The starting design is a 119-residue nanobody that lies against the strands and loops of a cytoplasmic protein from Salmonella enterica, using all three CDRs and part of its framework. Every structure here is modeled, and each verdict on binding is a prediction drawn from the modeled interface, not a measurement.

The target sequence, which may be one domain of the protein: MRDIVTFSADNAGPEPDGIKIRPCKYAVAQTGYLVSAAEFEFVPLWRFYCLHCDRPVKLVMAQGQEPAHFMHVDNDLSDIAGTCPFVLKA

The starting nanobody: QVQLQESGGGLVQSGGSLRLSCAASRNILTFDLMGWYRQAPGNQRELVASIDSLGTTLYVDSVKGRFTISRDIAENTVYLQMNSLNPEDTAVYYCKGSLFDRDRRVSYWGKGTQVTVSS

Co-folded model of the target and the binder:
Amino acid sequence: MRDIVTFSADNAGPEPDGIKIRPCKYAVAQTGYLVSAAEFEFVPLWRFYCLHCDRPVKLVMAQGQEPAHFMHVDNDLSDIAGTCPFVLKA
Amino acid sequence: QVQLQESGGGLVQSGGSLRLSCAASRNILTFDLMGWYRQAPGNQRELVASIDSLGTTLYVDSVKGRFTISRDIAENTVYLQMNSLNPEDTAVYYCKGSLFDRDRRVSYWGKGTQVTVSS
Repeated sequence: MRDIVTFSADNAGPEPDGIKIRPCKYAVAQTGYLVSAAEFEFVPLWRFYCLHCDRPVKLVMAQGQEPAHFMHVDNDLSDIAGTCPFVLKA
Repeated sequence: QVQLQESGGGLVQSGGSLRLSCAASRNILTFDLMGWYRQAPGNQRELVASIDSLGTTLYVDSVKGRFTISRDIAENTVYLQMNSLNPEDTAVYYCKGSLFDRDRRVSYWGKGTQVTVSS
């Protein structure tokens, strides 16, 4: 894979104008363990964090042909846009 | 006060090997996740490999089978063994250690070590 995410970030979500969020396959859980989105059968009551920028991410379960992934959920990502590979400036 | 210091970088010919070391000023078990990142000129810093407190490893596809992350807890050191190097591996390599400070995720970075692979 060219990066750790198998999907395009066409689903940029509800983030502010000029920011595009790309999904990712891996995160670190609140336990400190590396996790793959694909290993979960349901969304646990856990917190997950980005491997690159340490910001919170949420687990999104697979739907149709879209595999499970993590997405940034912070309410202000402007300070990491362009430095985190999963938070792009448009 | 946490400090990470990388070493082992240098100039190597294509097909060669290097071993990077990241010495921590504190017990590396205080980090629940350690990793290596690299940044070539004009690019974003990208993940190369990570190792968690259980010893679980993650490698990006471009280095899988060529690079190995490991740690020596007694020496407070994390290693990156890099084999079959090619010019596309040329970058500054950074060590990162992450932990929770109360309810916040916090990372510490080394200053980096240059790896240059000549064709």

Residues are numbered sequentially along each chain, not by an antibody scheme. On the strands, the binder's L33, S50, D52 and L58 gather around target L34, while binder D32 rests on target G32 and binder L54 on target Y33. On the loop side, the binder's Y37 and K96 hydrogen-bond to the backbone of target L51, its F100 and R105 lie against target Y49, and its K96, R105 and S107 meet target D54. Each step changes the parent, meaning the best binder so far.

Step 1 makes L58S in CDR2 and K96L in CDR3. In silico, the pair should sharply lower affinity for the target. In the parent, L58 covers target Y26 and L34, while K96 forms a salt bridge with target D54 and hydrogen-bonds to the backbone of target L51 and H52. Serine offers little nonpolar surface, and a leucine side chain can make none of those polar bonds. The variant has no reliable pose, and either loss could be responsible.

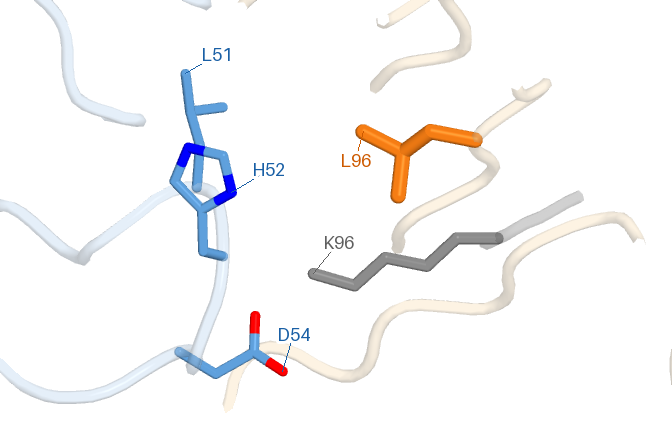
K96L beside target L51, H52 and D54, with the old side chain in gray, the new one in orange and target residues in blue. Each close-up shows one of several predicted models, with close polar atoms joined by dashes; the description keeps to bonds found in a majority of the models.

Step 2 pairs S98G with R105N in CDR3, which is predicted to render the binder far less potent at binding the target. The parent's S98 only grazes target D54, but its R105 stretches across target V28, Y49 and D54. Asparagine is probably too short and polar to cover that surface, and glycine may loosen the loop. The variant cannot be placed with confidence, and the parent stays.

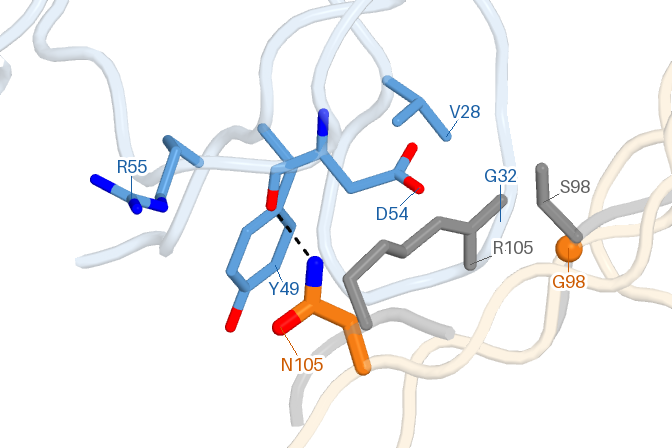
R105N and S98G with target V28, G32, Y49, D54 and R55.

For step 3, L29R in CDR1 with F100I in CDR3, the predicted outcome is a gain of affinity. Binder position 29 has no steady target contact before or after. F100 lies on target Q30 and Y49, and the smaller I100 keeps the contact with Y49. Elsewhere, binder D103 gains a backbone hydrogen bond to target Y49, and binder D61 now touches target R2, though it also nears the like charge of target D3. Isoleucine may let CDR3 settle closer, but neither change is tested alone. Both are carried forward.

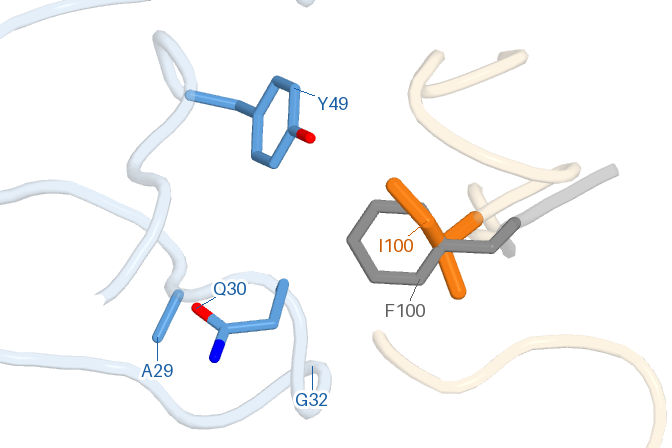
F100I with target A29, Q30, G32 and Y49.

Step 4 makes D32R in CDR1 and I100W in CDR3, which in silico should greatly lower affinity. The parent's D32 sits against target G32, where the lack of a side chain allows a close approach, and its I100 sits against target Y49. Both replacements are much larger, so crowding is plausible, though there is no dependable pose to confirm it. Neither is kept.

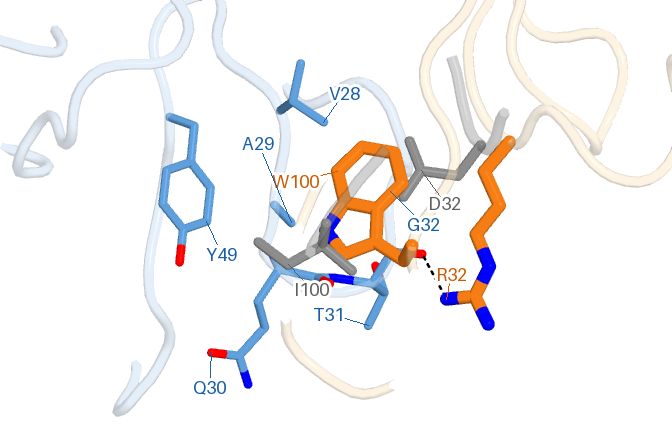
I100W and D32R with target V28 through G32 and Y49.

In step 5, the CDR3 changes S98D and R104Q are expected to leave the binder much less potent at binding. In this parent, S98 has no steady target contact and R104 only brushes target Y49, so lost contacts explain little. The pair makes the loop more negative near target D54, which may be why no convincing pose emerges. The parent stands.

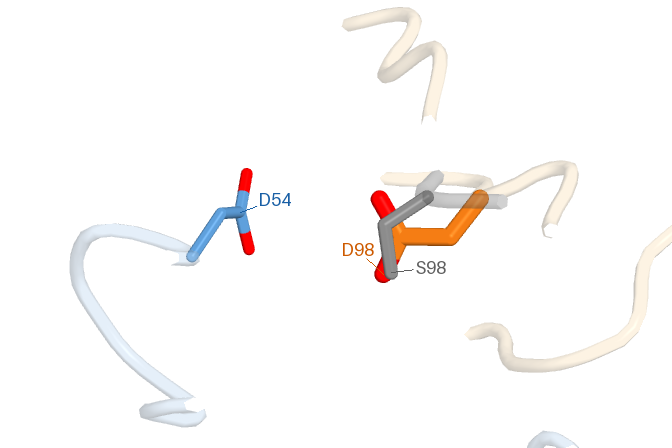
S98D with target D54.

For step 6, R105E alone, the prediction is a large loss of affinity. The parent's arginine lies over target V28 and Y49 and next to target D54. Glutamate would bring a negative charge to that partly nonpolar, partly acidic patch. Repulsion and the cost of burying a carboxylate are likely reasons, although the variant's placement is uncertain. The change is dropped.

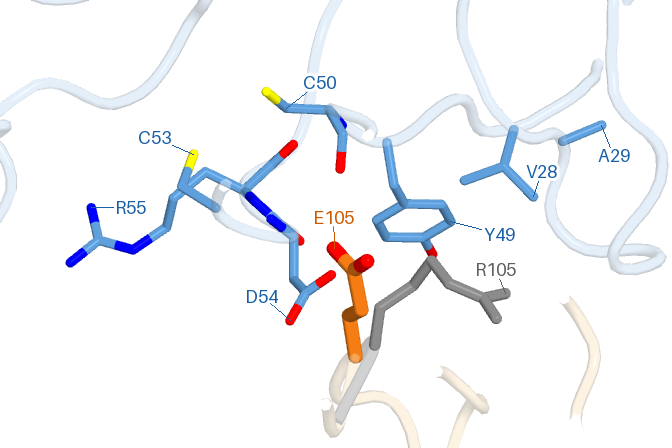
R105E, laid onto the parent's pose, with target residues including V28, Y49 and D54.

Step 7 combines D32N in CDR1 with I51L in CDR2. By computation, these should lower affinity steeply. The parent's D32 touches target G32, and its I51 makes only glancing contact with target L34. One change removes a charge and the other moves a branch point, both at nearly constant size, yet the variant has no trustworthy pose. The contacts do not explain so large an effect, and both changes are discarded.

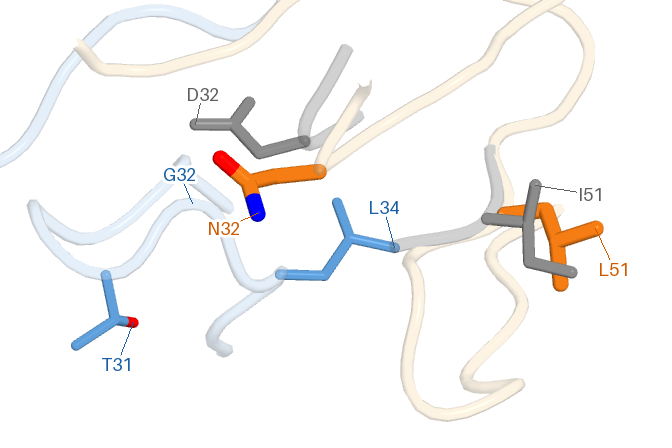
D32N and I51L with target T31, G32 and L34.

Step 8, S98R, renders the binder far less potent at binding in the prediction. The parent's serine has no steady target contact to lose, so the trouble probably comes from what arginine adds. Its charge might suit target D54, but its bulk may displace neighboring CDR3 residues. No clear pose is found, and serine stays.

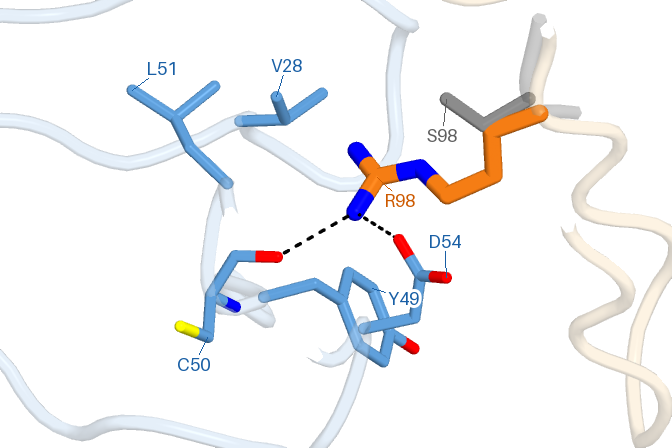
S98R with target V28, Y49, C50, L51 and D54.

For step 9, L33F in CDR1 with D52R in CDR2, the computed outcome is a severe loss of affinity. The parent's L33 fits against target V28 and L34, while its D52 lies on target Y33 and L34 and hydrogen-bonds to the latter's backbone. Phenylalanine may overfill the nonpolar site, and arginine cannot accept a hydrogen bond as aspartate does. Either could account for the lack of a reliable pose, and neither is retained.

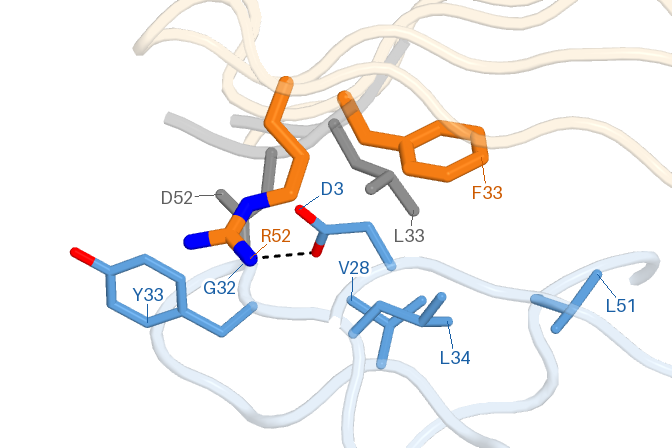
D52R and L33F with target residues including V28, Y33 and L34.

Step 10 makes S107N in CDR3, which in silico should lower affinity by a wide margin. The parent's S107 hydrogen-bonds to target D54. Asparagine can also donate a hydrogen bond, but it is longer and may not fit where binder K96 and R105 converge on the same aspartate. The variant cannot be positioned reliably, and the parent is unchanged.

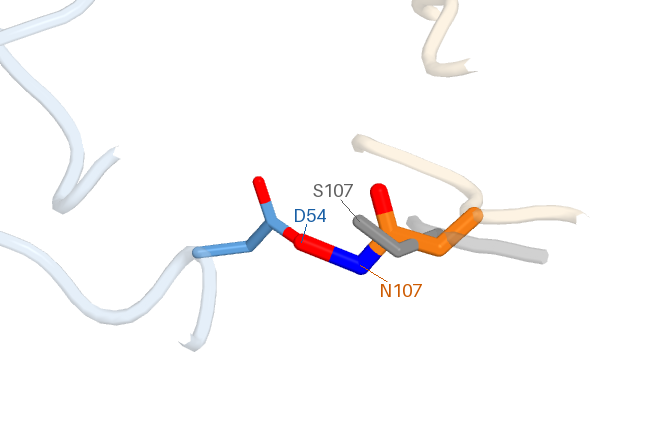
S107N with target D54.

In step 11, F31L in CDR1 and L54R in CDR2 are predicted to render the binder more potent at binding the target. Binder position 31 makes no steady target contact with either side chain. Binder R54 keeps leucine's contact with target Y33 and adds a hydrogen bond to the backbone of target L34, as suits a long side chain with a polar tip. The close approach of binder D61 to target D3 also disappears. Any of this may help, as may an indirect effect of F31L, and both changes enter the parent.

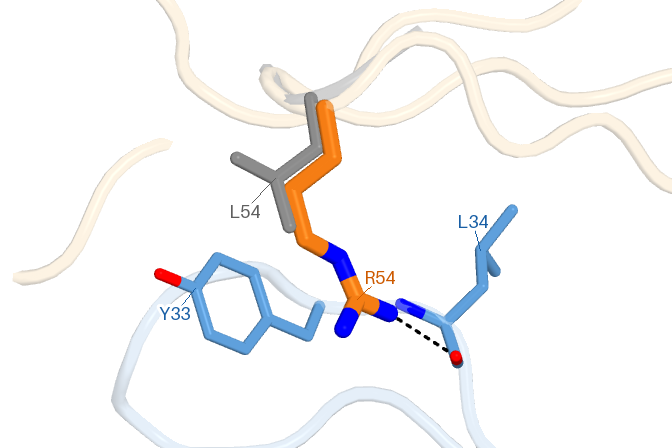
L54R with target Y33 and L34.

For step 12, Y59F in CDR2, the predicted outcome is essentially no change in affinity. The parent's tyrosine has no steady target contact, and phenylalanine only just reaches target I4. The hydroxyl appears to matter little at this edge of the interface. The parent keeps Y59.

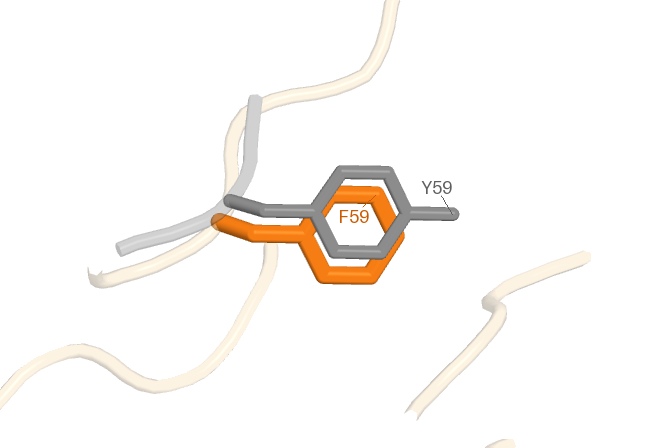
Y59F, with no target residue close enough to be drawn.

Step 13 makes R105L in CDR3. In silico, it should raise affinity for the target. Leucine touches the same target residues as arginine, V28, Y49 and D54, so a positive charge is evidently not required here despite the nearby acid. The position seems to call for nonpolar packing, which leucine supplies without a charge to desolvate. That reading also fits the poor predictions for glutamate and for the pair containing asparagine. R105L is carried forward.

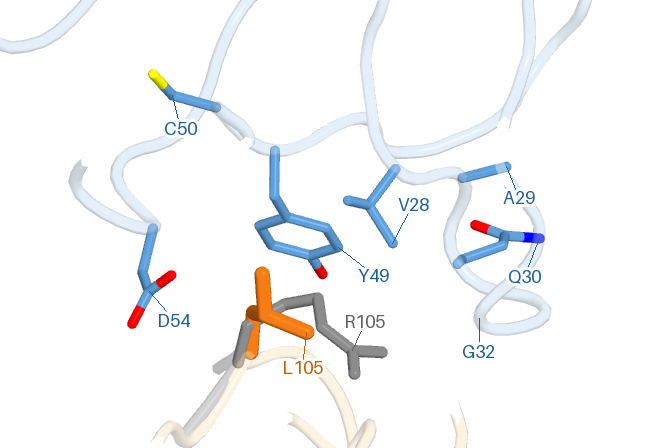
R105L with target residues including V28, Y49 and D54.

Step 14 returns to S107N, now alongside L105, and it is predicted to make the binder far less potent at binding. This time the contacts can be read. Asparagine keeps the hydrogen bond to target D54 and also presses against that residue, but binder K96 loses its bond to the backbone of target H52, and binder L105 comes off target V28. The larger side chain seems to hold its own contact at its neighbors' expense. Serine stays.

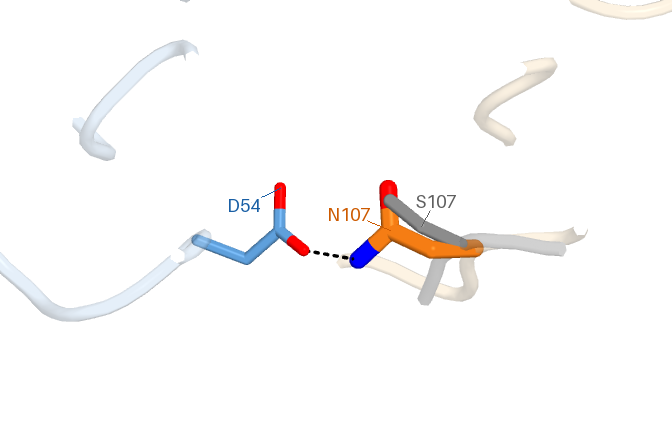
S107N with target D54.

For step 15, D32E in CDR1 with S107A in CDR3, the prediction is a loss of affinity. Where the parent's D32 rests on target G32, the longer glutamate only skims target T31 and G32. Alanine has no hydroxyl, so it gives up the hydrogen bond to target D54 and hardly touches it. Both contacts weaken, their shares of the loss cannot be separated, and neither change is kept.

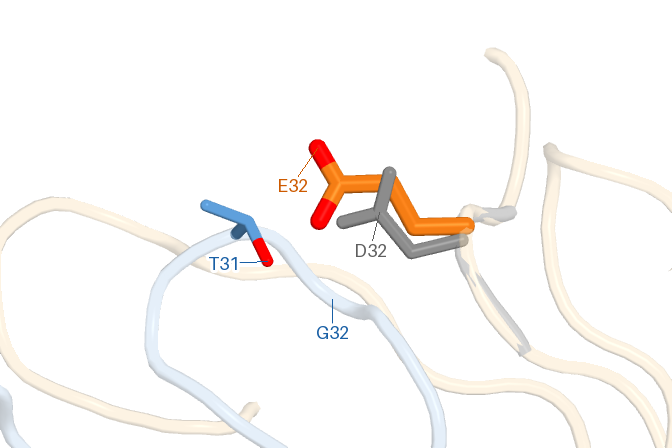
D32E with target T31 and G32.

Step 16 makes R54K and Y59T in CDR2, which in silico should leave affinity about the same. Lysine still lies on target Y33 but lacks arginine's hydrogen bond to the backbone of target L34. Binder position 59 has no steady target contact either way. Unless threonine compensates, that hydrogen bond contributes little, which cautions against crediting it for the predicted gain in step 11. The parent is retained.

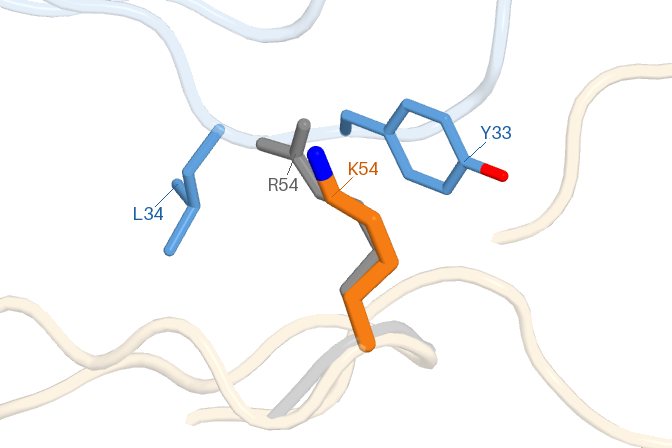
R54K with target Y33 and L34.

The best design overall is the one from step 13, carrying L29R, F31L, L54R, F100I and R105L. Its interface is modeled with confidence, and it is predicted to bind far better than the starting design.

Its sequence: QVQLQESGGGLVQSGGSLRLSCAASRNIRTLDLMGWYRQAPGNQRELVASIDSRGTTLYVDSVKGRFTISRDIAENTVYLQMNSLNPEDTAVYYCKGSLIDRDRLVSYWGKGTQVTVSS

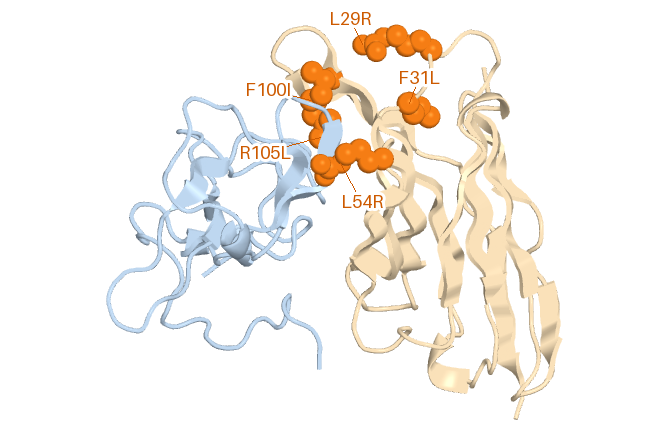
The whole final complex, with the target in pale blue, the binder in pale orange and the side chains that differ from the start as orange spheres.

The predictions favor a binder that holds both the target's strands and its loop from Y49 to D54. On the strands, that means a moderately sized nonpolar residue at binder position 33 against target V28 and L34, and a short hydrogen-bond acceptor at 52 for the backbone of target L34. Binder S50 and L58 add packing on target L34 and Y26, respectively. Arginine or lysine at binder position 54 can lie along target Y33. Aspartate remains the safest choice at binder position 32, although, as at 33, 52, 58 and 96, its replacements appear only in paired changes.

On the loop, the predictions favor binder Y37 and K96 bonding to the target backbone, with K96 and a small hydroxyl at binder position 107 engaging target D54. Aliphatic side chains at binder positions 100 and 105 suit the surface formed by target V28, Q30 and Y49, with leucine at 105 the only predicted gain traced to a single change. Binder D103 adds packing on target R47 and a backbone hydrogen bond to target Y49, while binder position 59 appears tolerant. The clearest changes to avoid are R105E, S98R and S107N. Paired changes also argue, less firmly, against glycine or aspartate at binder position 98 and against extra bulk at 32, 33, 52 and 100.